Side-chain changes in a nanobody designed against an mRNA interferase

The target was an mRNA interferase from the Parcubacteria group, possibly a single domain of it: MYIPDQGDIIYFNFSPSVGREQKGVRPAMVISRDIFNQSSGLAVVCPITSKQKNYPFEVLVEADQIYGFALIDQARAIDYNAREFKFISRAGAALIEEIKAKFISIVS

The starting nanobody, numbered sequentially along its chain, was: DVQLVESGGGSVQAGGSLRLSCAASGRTDFVGVMAWFRQAPGKEREFVVAIDRVFDTTSYADSVKGRFTISVDNAKDTVYLQMNSLKPEDTAVYYCAADLSFSRDPKDYAYWGLGTQVTVSS

Modelled complex:
């Protein structure tokens, strides 16, 4: 059984959606730790976009098949048991530390 | 980066069929969405169809449902658009596009081909 872990990059199928929620596959980086994810059934993820916003809370992601910008300020919790997703790649340690630092700066 | 090359355009009489191809190169292991848009003279570029290469799910514009079929050959990094029961209203330049996520808005796609002309005469 796959449990999302901090630093995983996943494609996440947001369908079915409610109201005007976006649909379909969206790449995202998992920022919450596996022990939290396992115990809660949730994962906190940051969406990855192809377009740079030139914004202090974005992080360049370059991992295998993915080149884009993680939007740290748009973190959201997802129920990874109730939604279809697929593991794509893992971020390197330096990228994980950069994301953690930027997320902490938002809340400290 | 990703480069997209369309082929298969041409002229056909109404009721006929054409098959378009869009070959991706560069980052040949690109994961995400490939889409077709079209632009008729004097009109804005409009969404035709997209396929998510990860989950193999598709979304069609209502105007082409039942007539157009998208498919993908992941080994060749190529998507195909089978266009059946063509109508004069389908006349347009057809563009291949690619991005990390799905959208019907052409402004949300990072990569584009140069387009291939499809002409349907009555």
């Amino acid at each position: 059984m796959y449990i999302p872990d901090q630093g995983d990059i996943i494609y996440f199928n947001f369908s079915p959606s409610v109201g005007r929620e976006q649909k379909g596959v969206r790449p995202a980086m998992v920022i919450s730790r596996d022990i939290f994810n396992q115990s809660s059934g949730l994962a906190v993820v940051c969406p990855i976009t192809s377009k740079q916003k030139n914004y202090p809370f974005e992080v360049l992601v370059e991992a295998d098949q993915i080149y884009g910008f993680a939007l740290i300020d748009q973190a959201r919790a997802i129920d990874y048991n109730a939604r279809e997703f697929k593991f794509i790649s893992r971020a390197g340690a330096a990228l994980i530390e950069e994301i953690k630092a930027k997320f902490i700066s938002i809340v400290s | 980066d990703v480069q997209l090359v369309e082929s298969g355009g041409g002229s056909v009489q109404a009721g006929g069929s054409l098959r378009l191809s869009c070959a991706a190169s560069g980052r040949t292991d690109f994961v995400g969405v490939m889409a077709w848009f079209r632009q008729a003279p004097g009109k804005e570029r409009e969404f035709v169809v997209a396929i998510d290469r990860v989950f193999d799910t598709t979304s069609y514009a209502d105007s082409v449902k039942g007539r157009f079929t998208i498919s993908v050959d992941n080994a060749k990094d190529t998507v195909y658009l089978q266009m059946n029961s063509l109508k004069p209203e389908d006349t347009a330049v057809y563009y291949c596009a690619a991005d990390l996520s799905f959208s019907r808005d052409p402004k949300d796609y990072a990569y584009w081909g140069l387009g291939t002309q499809v002409t349907v005469s009555s």

Nothing here was measured, and all structures and outcomes are computed predictions.

Round 1. The binder was modified through D52N+L100R, and its predicted affinity held roughly steady. In CDR3, L100 had rested against the target's P27 and S50, with a backbone hydrogen bond to Y11. In a shifted pose, R100 lay along target G24 and R26 and bonded backbone to backbone with V25, but brought its positive charge close to that of R26. In CDR2, N52 only grazed target V25, which D52 had leaned on. Gains and losses may have cancelled, and the starting design remained the running best.

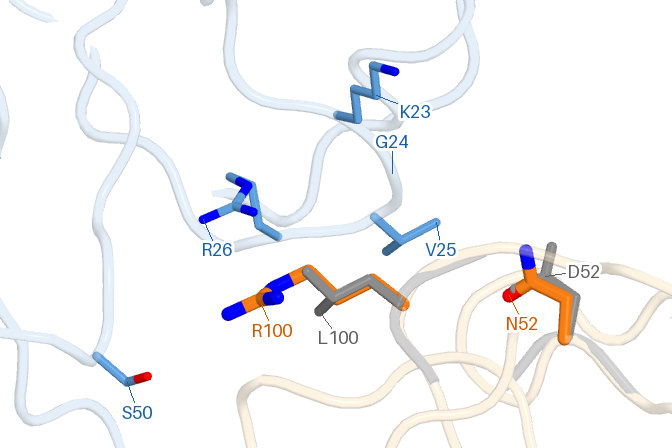
D52N+L100R near target V25, R26 and S50, with the old binder laid onto the new pose, old side chains in gray, new ones in orange and target residues in blue. The close-ups each come from a single predicted structure, whose polar contacts are dashed; the text counts only contacts that most of the models share.

Round 2. Grafting T28P+K107N onto the running best improved its predicted grip on the target. In CDR3, N107 kept the backbone hydrogen bond that K107 had made to target K51. In CDR1, P28 brushed target Q65, where T28 had made no lasting contact. The binder's nearby F30 settled against target Y11 and I88 and formed a backbone hydrogen bond with Q65. Proline may have steadied the loop, and removing a lysine near K51 may have eased repulsion, but neither change was tested alone. Both were carried forward.

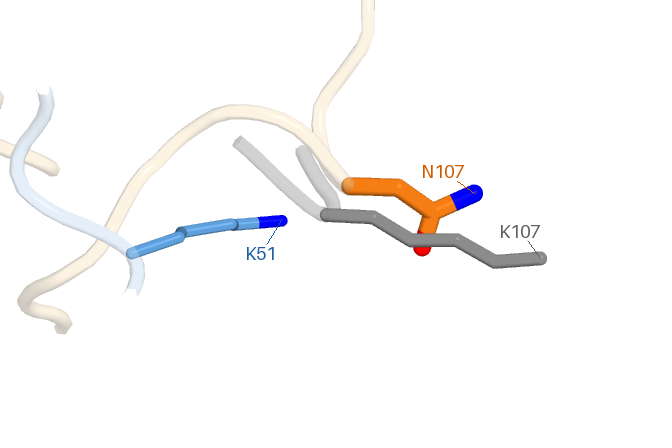
K107N beside target K51.

Round 3. F55I+S59T, compared with the running best, produced looser predicted binding. In CDR2, the ring of F55 had spanned target Y11, E84, F85 and K86, whereas I55 reached only Y11. Position 59 stayed clear of the target. The pose shifted, and despite some new contacts, the binder's F30 lost its hold on Y11 and Q65. Isoleucine probably could not cover the same broad surface, although S59T may have contributed. Neither change was kept.

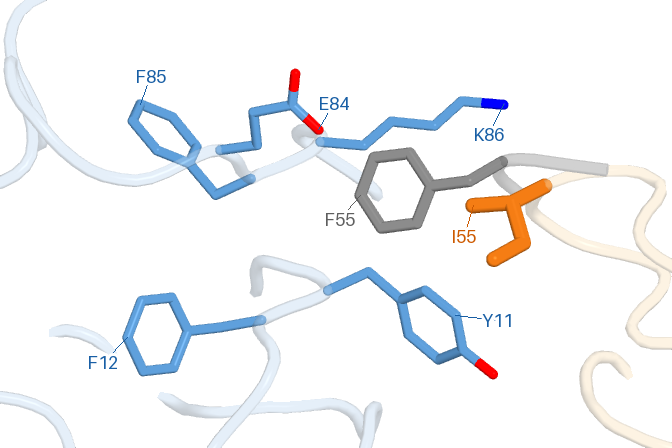
F55I near target Y11, E84, F85 and K86.

Round 4. Once T57R was introduced, the predicted interaction persisted essentially unaltered. T57 in CDR2 had made no stable contact, while R57 formed a salt bridge with target E84. The binder's F102, however, lost its backbone hydrogen bond to target V25. That loss, or the cost of taking charged groups out of water, may have offset the new pairing, and the running best stood.

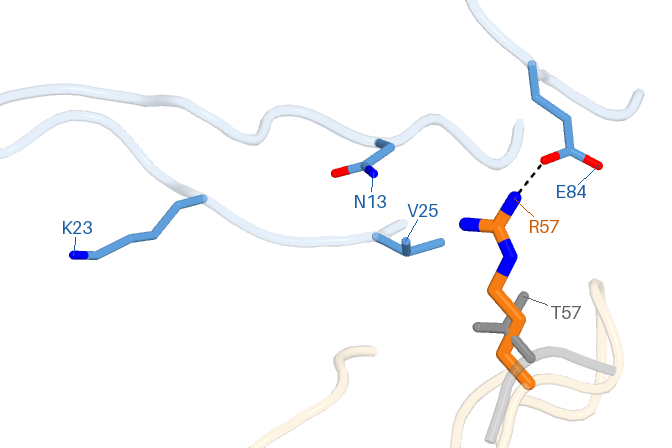
T57R with target E84, N13, K23 and V25.

Round 5. With R27H+D108W, the binder's predicted affinity fell. Position 27 in CDR1 had no steady partner before or after. In CDR3, D108 had skimmed target K51, and the much larger W108 merely skimmed S50 and K51. The binder's Y109 gained a backbone hydrogen bond to K51, while F102 lost its bond to target V25. Giving up an acid near a lysine for a poorly buried ring may have been costly, but the contacts did not settle the cause. The pair was discarded.

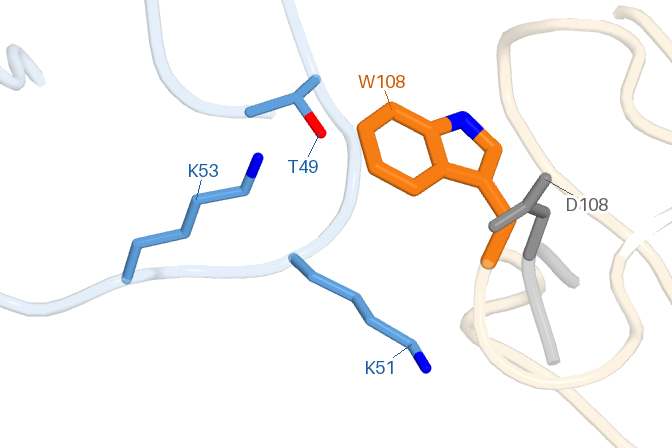
D108W near target T49, K51 and K53.

Round 6. Adding D29I+F102D to the running best tightened its predicted grip. In CDR1, D29 had only grazed target Q65, whereas I29 laid its hydrocarbon side chain against Y67. In CDR3, F102 had leaned on target K23 and bonded backbone to backbone with V25; D102 instead nestled against V25 and hydrogen-bonded to its backbone. The binder's P28 also closed onto target Q65, and S101 gained a hydrogen bond to R26. An acid plausibly suited the basic stretch around K23 and R26, though the credit could not be divided. Both changes entered the running best.

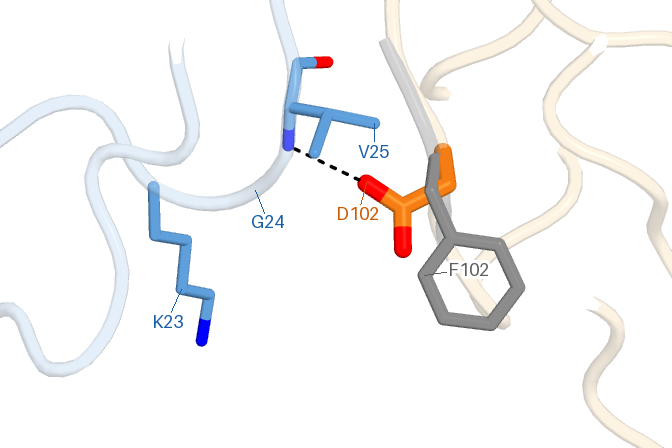
F102D beside target K23, G24 and V25.

Round 7. P28H+F30T gave looser modelled binding than the running best. F30 had pressed against target Y11, Q65, I66 and I88 and shared a backbone hydrogen bond with Q65, but T30 made only glancing contact with Q65. H28 gave up the contact between P28 and that same residue. The binder's V31 moved against Q65 and I66, apparently without making up the loss. A small polar side chain seemed ill suited to this largely hydrophobic patch, though either change could have been responsible. Both were rejected.

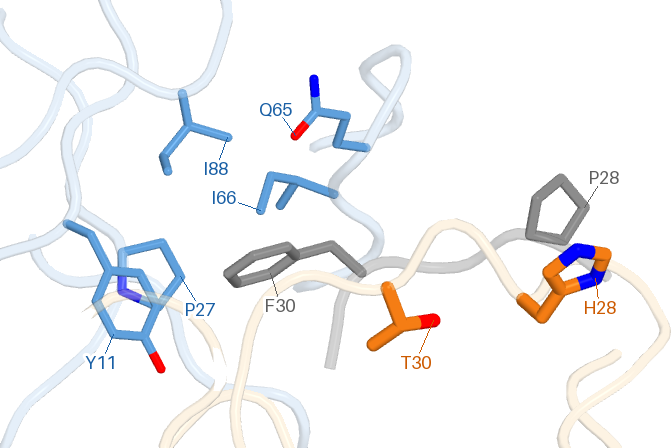
P28H+F30T near target Y11, P27, Q65, I66 and I88.

Round 8. Once F30Y+D52Y was introduced, the predicted interaction weakened sharply. Y30 preserved most of the phenylalanine's contacts, including the backbone bond, but lost target I88. Y52 found no stable partner, whereas D52 had rested on target V25. The binder's P28 also left target Q65, and L100 left I48 and T49. The added hydroxyl at 30 may have fitted poorly beside I88, or the ring at 52 may have been too bulky; the round could not distinguish these. The running best was retained.

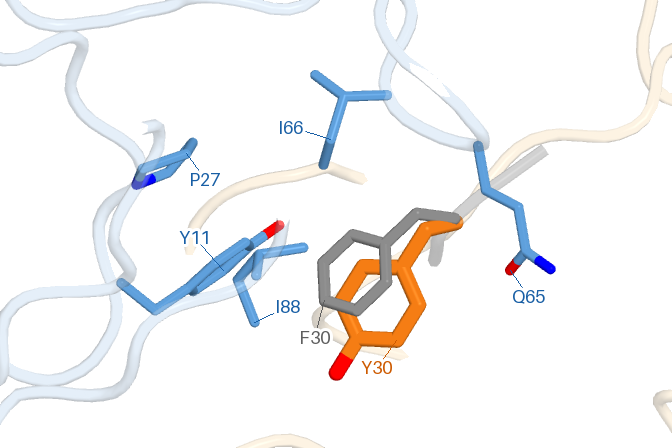
F30Y among target Y11, P27, Q65, I66 and I88.

Round 9. The binder was modified through G32P alone, and its predicted affinity rose. G32 in CDR1 had scarcely reached target Y11, whereas P32 sat against it. The binder's D52 now touched and hydrogen-bonded to Y11, while L100 gave up its backbone bond to that residue, and F30 extended to target P27. Proline probably helped by supplying nonpolar surface and by restraining a loop that glycine had left flexible. The change was carried forward.

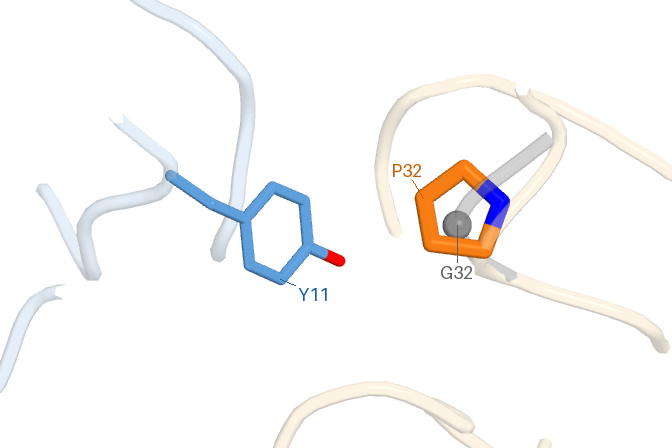
G32P beside target Y11.

Round 10. Grafting F55D onto the running best greatly loosened its predicted grip. F55 had covered target Y11, V25, E84, F85 and K86. With D55, no reliable pose emerged, so no new contacts could be assigned. Aspartate would remove the broad nonpolar face and could place a negative charge near E84. Together with round 3, this suggested that the site needed a large hydrophobic ring, and F55 stayed.

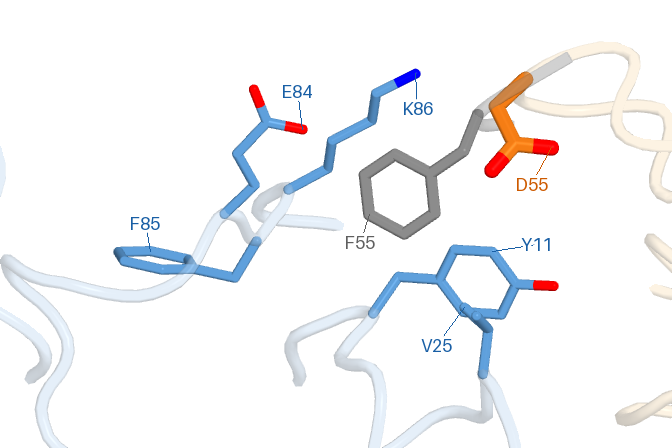
F55D with target Y11, V25, E84, F85 and K86.

Round 11. V33I, compared with the running best, produced about equivalent predicted binding. Both valine and isoleucine at this CDR1 position made only marginal contact with target Y11, so the extra carbon apparently found little to bury. The binder's I29 regained contact with target Y67, to no evident benefit. The change was not adopted.

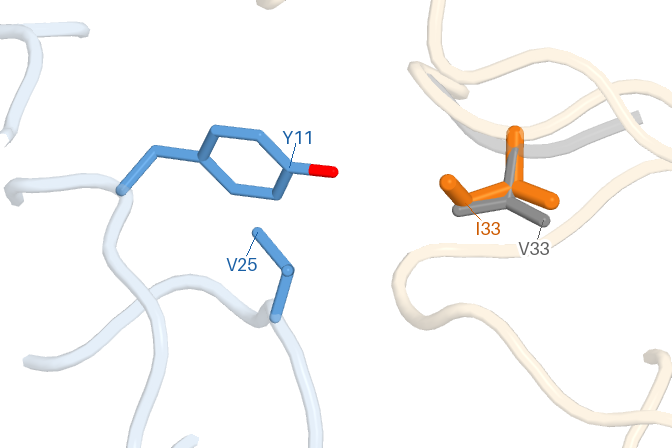
V33I near target Y11 and V25.

Round 12. Once F30L+S101D was introduced, the modelled interaction weakened markedly. L30 kept target I66 and Q65, including the backbone bond, but lost Y11, P27 and I88. In CDR3, S101 had hydrogen-bonded to target R26 and the backbone of V25; D101 exchanged these bonds for a salt bridge with R26. The binder's D52 and Y109 also lost their hydrogen bonds to target Y11 and K51, respectively. The missing ring was a plausible cause, although S101D could not be excluded. Neither change was retained.

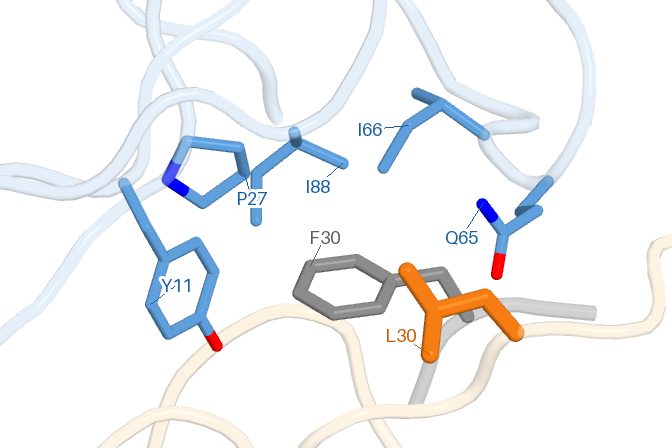
F30L among target Y11, P27, Q65, I66 and I88.

Round 13. With V31L+S101E, the binder's predicted affinity stayed about level. Position 31 in CDR1 remained off the target. E101 lay against target R26 and formed a salt bridge with it, replacing the serine's hydrogen bonds, while the binder's D102 lost its bond to the V25 backbone. The charge pair seemed to compensate and no more. This tolerance of an acid pointed towards F30L as the larger problem in round 12, though aspartate and glutamate differ in reach. The running best was unchanged.

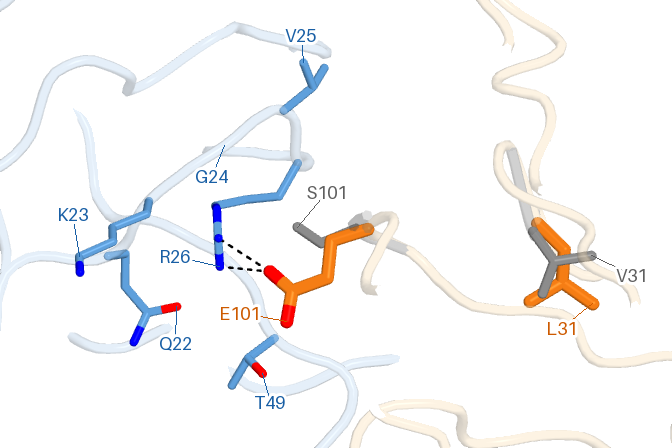
V31L+S101E with target K23, V25, R26 and T49.

Round 14. Placing S101F in the running best loosened its predicted grip. F101 still lay against target R26, but its ring could not reproduce the serine's hydrogen bonds to R26 and V25. The binder's D102 also lost its bond to V25, and P28 left target Q65, although I29 met Y67. Unlike glutamate, phenylalanine offered no salt bridge in exchange, which may explain the decline. S101 was kept.

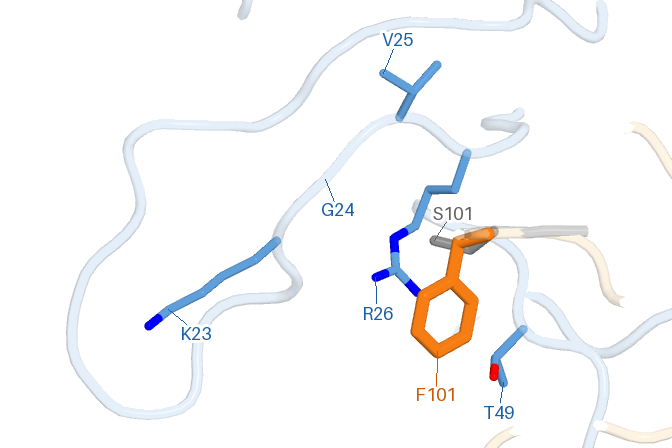
S101F beside target G24, V25 and R26.

Round 15. F30V, compared with the running best, produced much looser predicted binding. V30 touched only target Q65, losing the backbone bond to it along with the contacts to Y11, P27, I66 and I88. The binder's D52 again lost its hydrogen bond to Y11. Because this change came alone, it gave the clearest evidence for the importance of F30: valine was hydrophobic but apparently too short to span the patch. It was rejected.

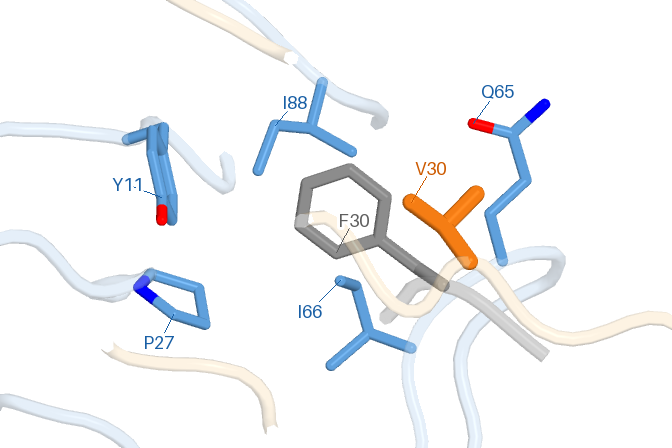
F30V among target Y11, P27, Q65, I66 and I88.

Round 16. Once N107M was introduced, the predicted interaction remained much the same. N107 by now only brushed target K51, and M107 restored a backbone hydrogen bond to it. Lysine, asparagine and methionine had each supported this bond, suggesting that it depended little on the side chain. The change was not carried forward.

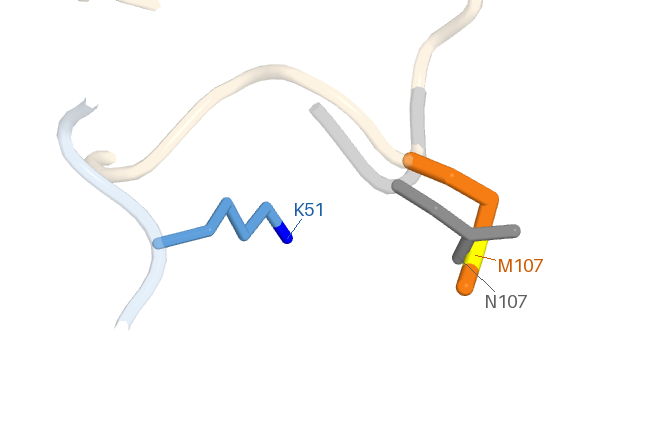
N107M beside target K51.

The best design overall came from round 9 and carried T28P+D29I+G32P+F102D+K107N. It was predicted to bind far better than the start, with moderate confidence in the modelled interface. Its sequence was: DVQLVESGGGSVQAGGSLRLSCAASGRPIFVPVMAWFRQAPGKEREFVVAIDRVFDTTSYADSVKGRFTISVDNAKDTVYLQMNSLKPEDTAVYYCAADLSDSRDPNDYAYWGLGTQVTVSS

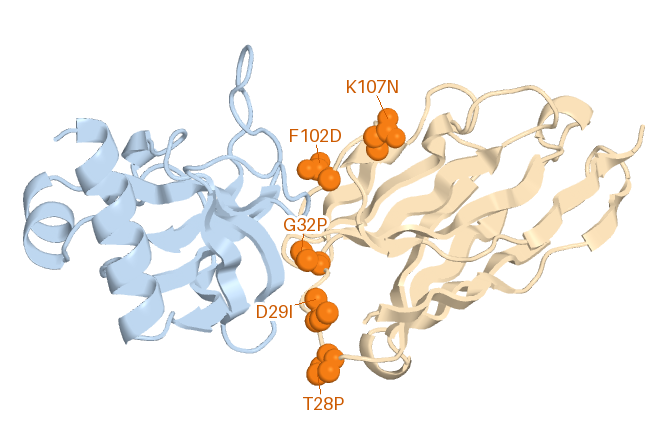
The whole final complex, with the target in pale blue, the binder in pale orange and side chains that differ from the start as orange spheres.

The predictions favored a binder that surrounded target Y11 with two phenylalanines. F30 extended across target P27, Q65, I66 and I88, and F55, flanked by V54, covered the surface from V25 to E84, F85 and K86. Every design that replaced either ring fared worse, including one with tyrosine at 30, although only F30V and F55D were tested alone. Proline was favored at binder position 32, against Y11, where the small, polar D52 added a hydrogen bond. P28, against target Q65, belonged to a successful pair, as did I29, whose contact with Y67 came and went.

In CDR3, the predictions favored polar side chains at 101 and 102, facing target R26 and the V25 backbone, with serine and aspartate in the best design and glutamate tolerated at 101. The binder's L100 supplied nonpolar contact with target P27, T49 and S50, while D99 bonded to S50 and the Y109 backbone to K51. Larger side chains at 31 and 33, methionine at 107 and added salt bridges brought no predicted gain. The changes to avoid, on these predictions, were smaller or more polar residues at 30 and 55, and a bulky nonpolar ring in place of the hydrogen-bonding side chain at 101.